Q: How does a small protein grip a mostly helical surface where oily side chains lie among charged and polar ones? The target is a PIN domain nucleic acid-binding protein from Cyanophyceae, and its partner is a 94-residue minibinder.

Target sequence: MSIWILDTDCVSLFQRGNLEIVRRLNSVESNEIAITIITVEEQMRGRFQVIRRAASNELASAYQKLQVTFDSLKSFNVLSFTTEAQEIYTDLIHQKLKVGRQDLRIAAIALSMNKILVTRNNQDFSQVSNLFLENWTL

Starting binder: SKDKEKAEEVLDILFKPLANGYVLPGLVNGEFEDELWKKYLPKAAELLAEKSKKYLKEDVIEKFKKKGISKEEAIKKIKEILEKAKKYLEKEKQ

A: The binder's first helix lies against target F14, V22, R23 and N26. The following loop and second helix reach target Q15, V68, S72 and F76, while the third helix covers target L19. These complexes are computer models, so every binding outcome is a prediction rather than a measurement.

Q: The first round is the binder mutation G21L. How does it fare?

A: It scores below the start. This loop glycine only grazes target S75, and with leucine the binder has no reliable placement. The loop may need a backbone shape that glycine adopts more easily.

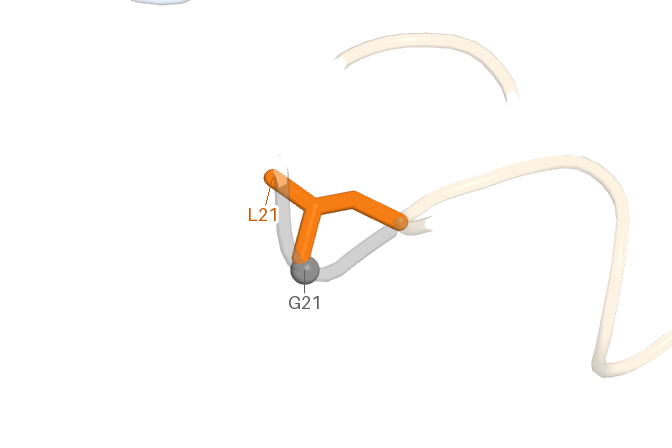
G21L is shown with the old residue in gray and the new in orange; target residues, blue in close-ups, are too distant to appear here. Only one of the repeated predictions is pictured each time, with dashes for its possible hydrogen bonds; a bond that most other predictions lack is treated as absent in the text.

Q: What about E31D?

A: It comes out level. The loop glutamate forms a salt bridge with target K65, whereas the shorter aspartate just brushes target R16. That bridge appears dispensable, but the start remains the working design.

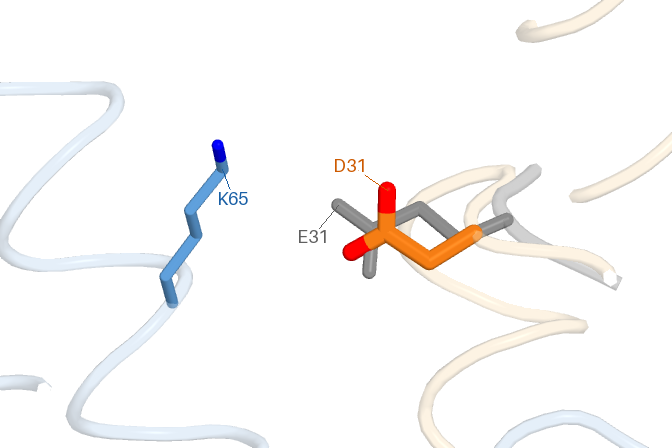
E31D is shown with target K65.

Q: And P25M, in the second helix?

A: That scores below the working design. Proline nestles against target Q15, V68 and S72, while methionine leaves the binding mode uncertain. A compact, rigid ring probably fits here more readily than a long, flexible chain.

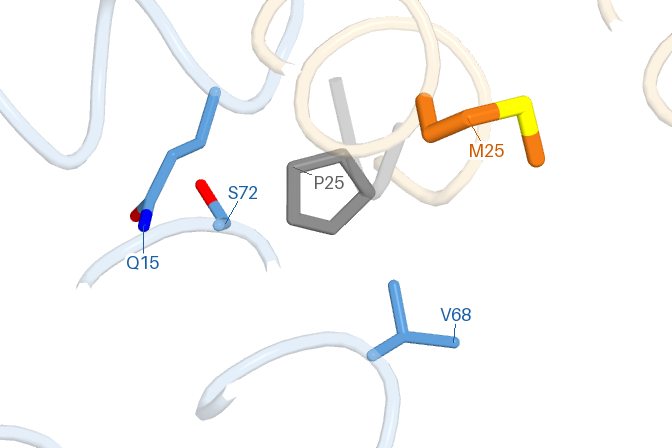
P25M is laid onto the earlier pose, beside target Q15, V68 and S72.

Q: What does Y88F do?

A: The standing hardly changes. Neither ring, in the fifth helix, keeps a steady hold on the target. Elsewhere, binder Y22 loses contact with target L25, at no evident cost.

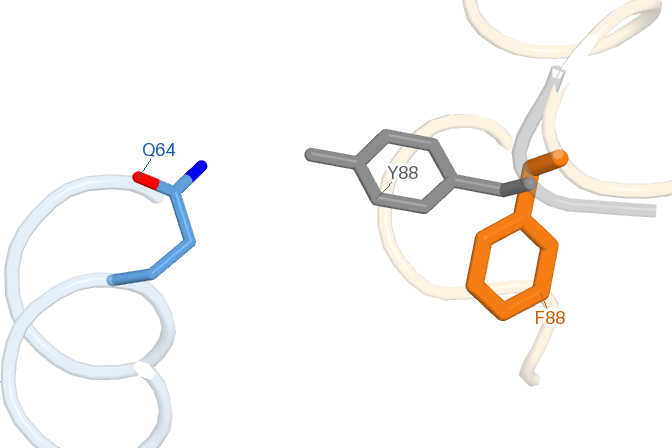
Y88F appears with target Q64.

Q: How about F32H?

A: It roughly ties. The loop phenylalanine skims target R16, and histidine has no lasting contact. The backbone hydrogen bond between binder E33 and target R16 also disappears, suggesting that it is not essential.

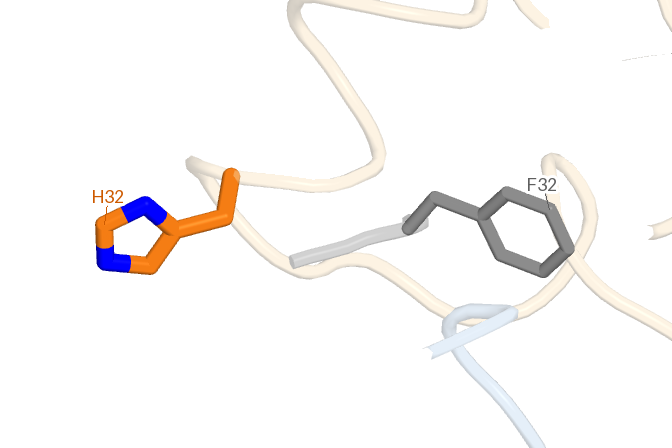
F32H is shown with the old binder laid onto the new pose.

Q: And K63S, in the fourth helix?

A: It scores about the same. Serine gives up lysine's salt bridge to target E29. Such pairs often contribute little when water can solvate both charges, which may apply here.

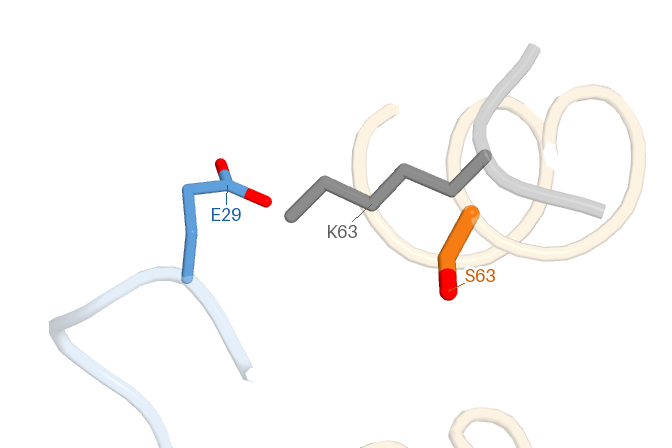
K63S is shown with target E29.

Q: What happens with Y22K?

A: The variant scores below the working design. From the loop, tyrosine rests against target F14, L25, S30 and F76, a largely hydrophobic patch. Lysine yields no dependable arrangement, plausibly because it removes the ring and brings a charge to oily surroundings.

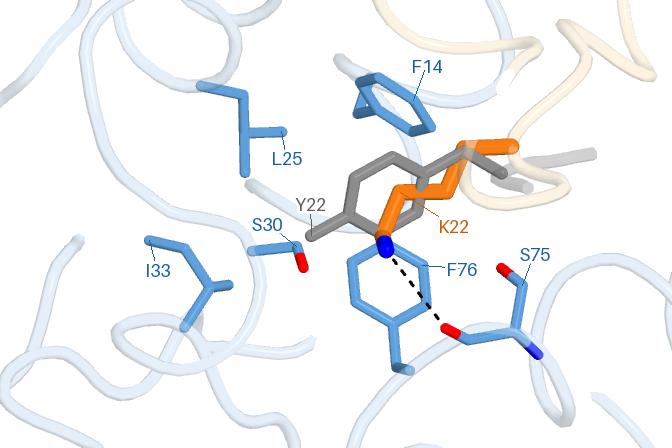
Y22K is shown with target residues including F14, L25 and F76.

Q: Where does G21N land?

A: Below the working design. Glycine's light touch on target S75 gives way to an uncertain complex. Asparagine tolerates some of glycine's unusual backbone angles, but apparently cannot replace it here.

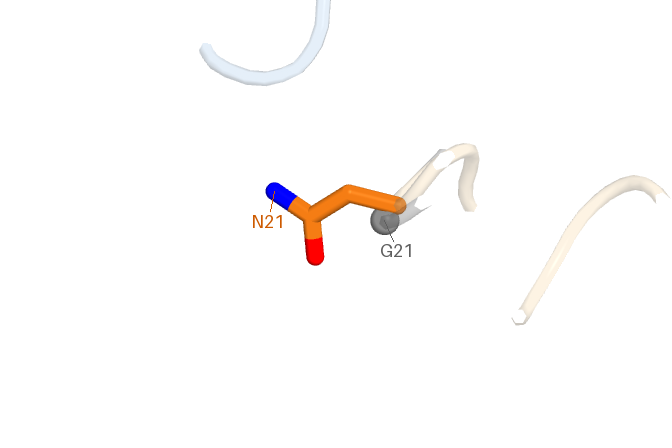
G21N is seen close up, with no target residue near enough to draw.

Q: And G21I?

A: This also scores below, with no trustworthy placement. Glycine hardly meets target S75, so a strained loop seems a likelier cause than a lost contact.

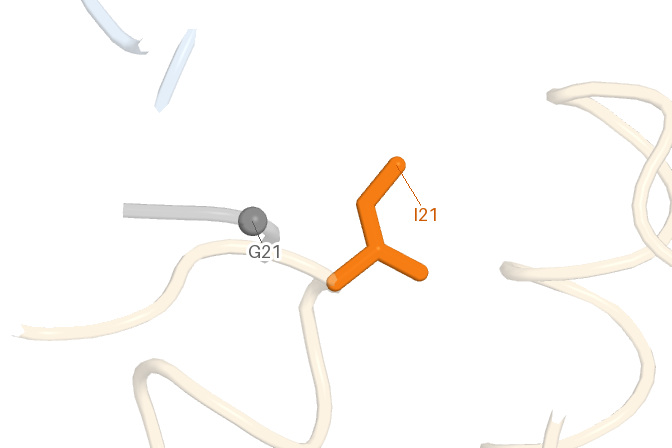
G21I is seen close up, without target residues.

Q: What comes of V23W?

A: Tryptophan scores below valine. The loop valine sits against target D71 and S72, and its backbone hydrogen-bonds to target S72 and S75. The variant has no settled position, perhaps because the bulky ring prevents that close approach.

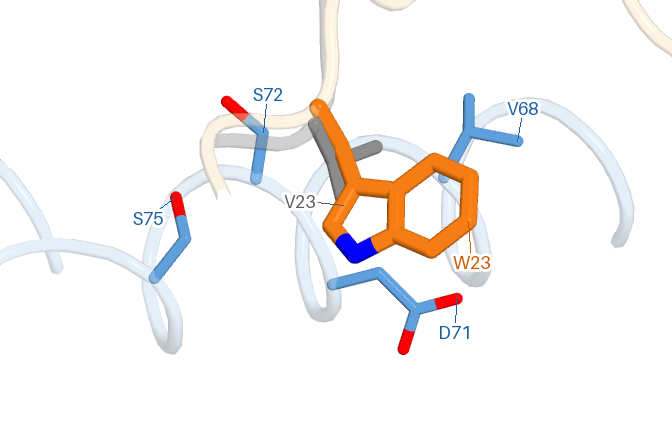
V23W is shown with target V68, D71, S72 and S75.

Q: How does Y22V compare?

A: It falls below the working design and cannot be placed reliably. Valine is hydrophobic, but probably too short to span target F14, L25, S30 and F76 as tyrosine does.

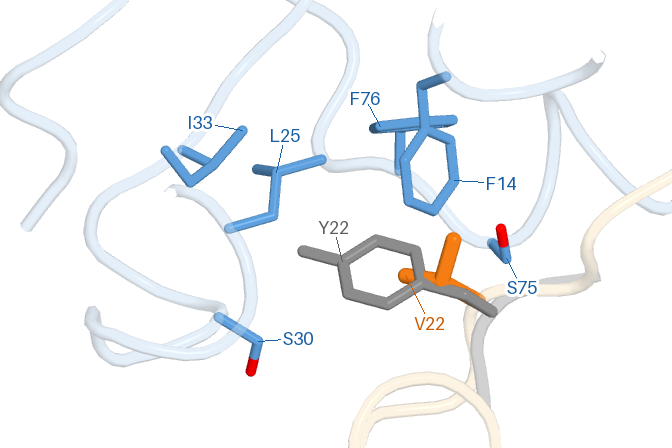
Y22V appears with target residues including F14, L25 and F76.

Q: And Y22T?

A: It too scores below, with an uncertain fit. Threonine offers a hydroxyl, which seems no substitute for a broad ring against target F14 and F76. No mutation has been kept so far.

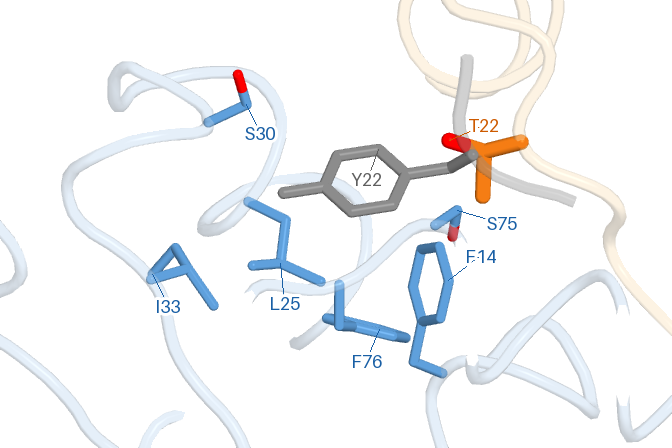
Y22T appears with target residues including F14, S30 and F76.

Q: What does the round with K67R show?

A: It scores above the start and becomes the working design. Neither lysine nor arginine at this fourth-helix position touches the target steadily, and binder I13 loses its backbone hydrogen bond to target N26. The contacts do not explain the gain.

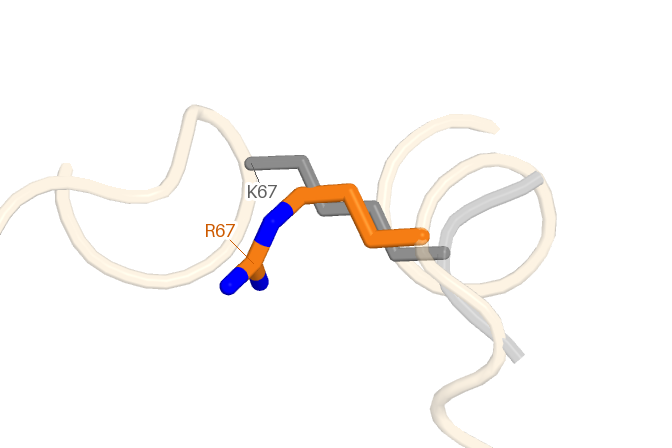
K67R is shown with the old binder laid onto the new pose.

Q: On that background, what about Y22M?

A: It scores below the new working design. Tyrosine's contacts with target F14, L25, S30 and F76 give way to an unresolved binding mode. Methionine is long and oily, so the missing feature may be a flat, rigid ring.

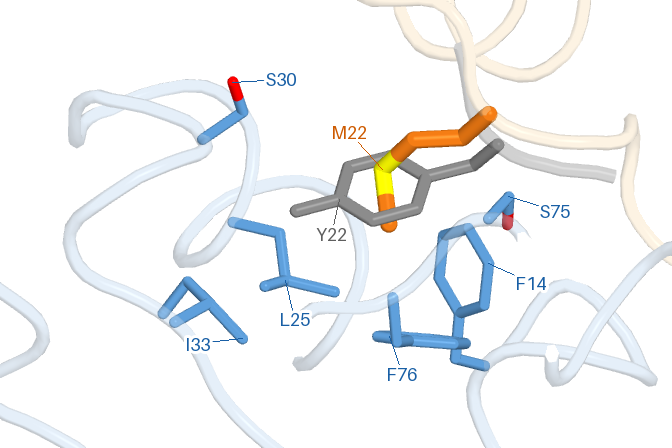
Y22M is shown with target residues including F14, L25 and F76.

Q: And G21T?

A: That lands far below the working design. Where glycine just reaches target S75, threonine leaves no credible placement. Its branching may restrict the loop, but isoleucine branches too, and the contacts do not explain the larger drop.

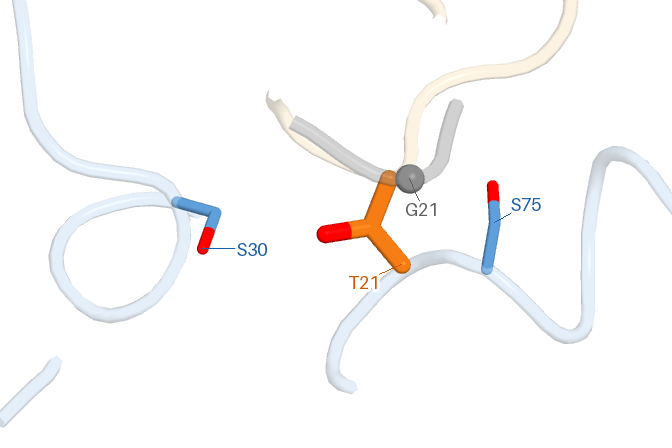
G21T is shown with target S30 and S75.

Q: How does V23F do?

A: Phenylalanine scores below valine. The snug contact with target D71 and S72 is replaced by a doubtful fit. As with tryptophan, crowding is a reasonable inference.

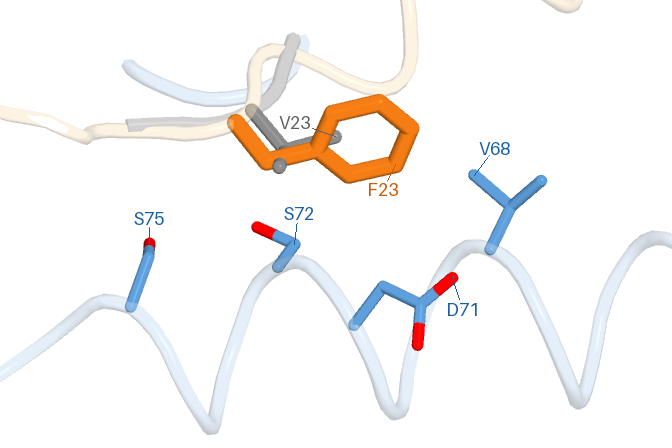
V23F appears with target V68, D71, S72 and S75.

Q: What about P17T, in the first helix?

A: It scores far above the working design and is carried forward with K67R. Proline leans on target F14 and N26 but cannot donate a hydrogen bond. Threonine keeps the F14 contact and hydrogen-bonds to N26, and binder N20 gains a hydrogen bond to that same asparagine. Satisfying the target's amide probably helps, and removing proline may also relax the helix.

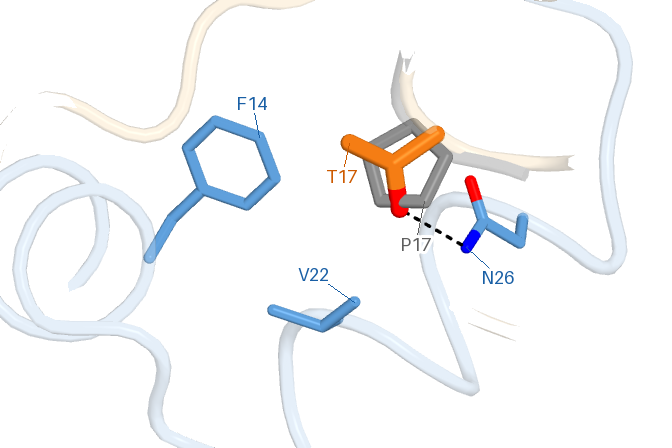
P17T is shown with target F14, V22 and N26.

Q: And L36I, in the third helix?

A: It scores level, so leucine stays. Both isomers lie against target L19, which seems to accept either hydrophobic shape.

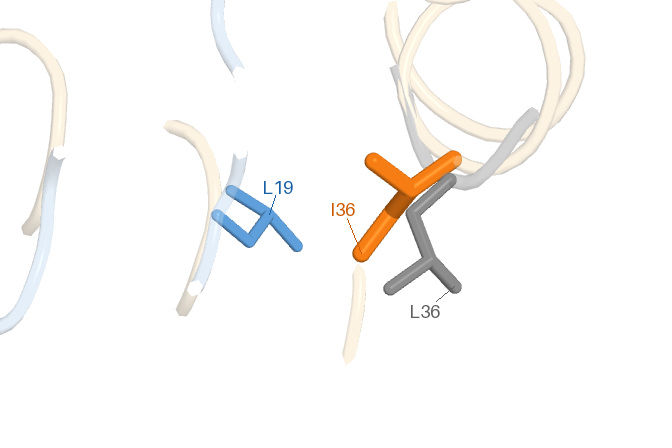
L36I is shown with target L19.

Q: What does K16L change?

A: The result is about even, and lysine is retained. Both residues rest on target N26 from the first helix, suggesting that this contact uses the carbon chain more than the charge.

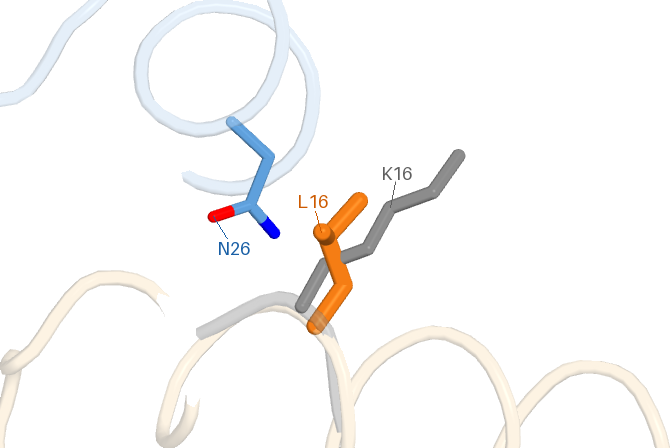
K16L is shown with target N26.

Q: Which design stands highest overall?

A: The P17T/K67R variant, which scores far above the start and has a confidently predicted interface.

Its sequence: SKDKEKAEEVLDILFKTLANGYVLPGLVNGEFEDELWKKYLPKAAELLAEKSKKYLKEDVIEKFKKRGISKEEAIKKIKEILEKAKKYLEKEKQ

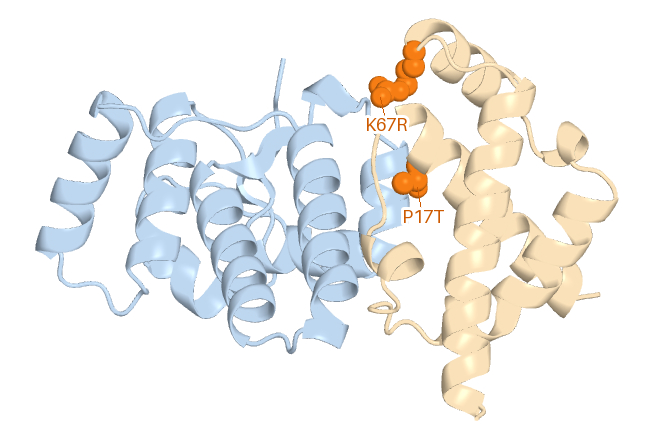
The whole final complex has the target in pale blue and the binder in pale orange, with binder T17 and R67 as orange spheres.

Q: What does this target want from a binder?

A: The predictions favor hydrogen-bonding partners for target N26, supplied by binder T17 and N20, followed by a closely fitted loop. In that stretch of the binder they favor glycine at 21, tyrosine at 22 against target F14, L25 and F76, and compact V23 and P25 near target S72. Binder L24 on target F14 and binder W37 on target L19 add hydrophobic contact, though no round tests them.

The models are more tolerant at binder positions 16, 32, 36 and 88, and of losing the salt bridge from binder E31 or K63. They prefer arginine at binder position 67 for no visible reason. What they disfavor in the binder is adding a side chain at 21, trading the ring at 22 for a small or flexible residue, and putting bulky aromatics at 23 or a long methionine at 25.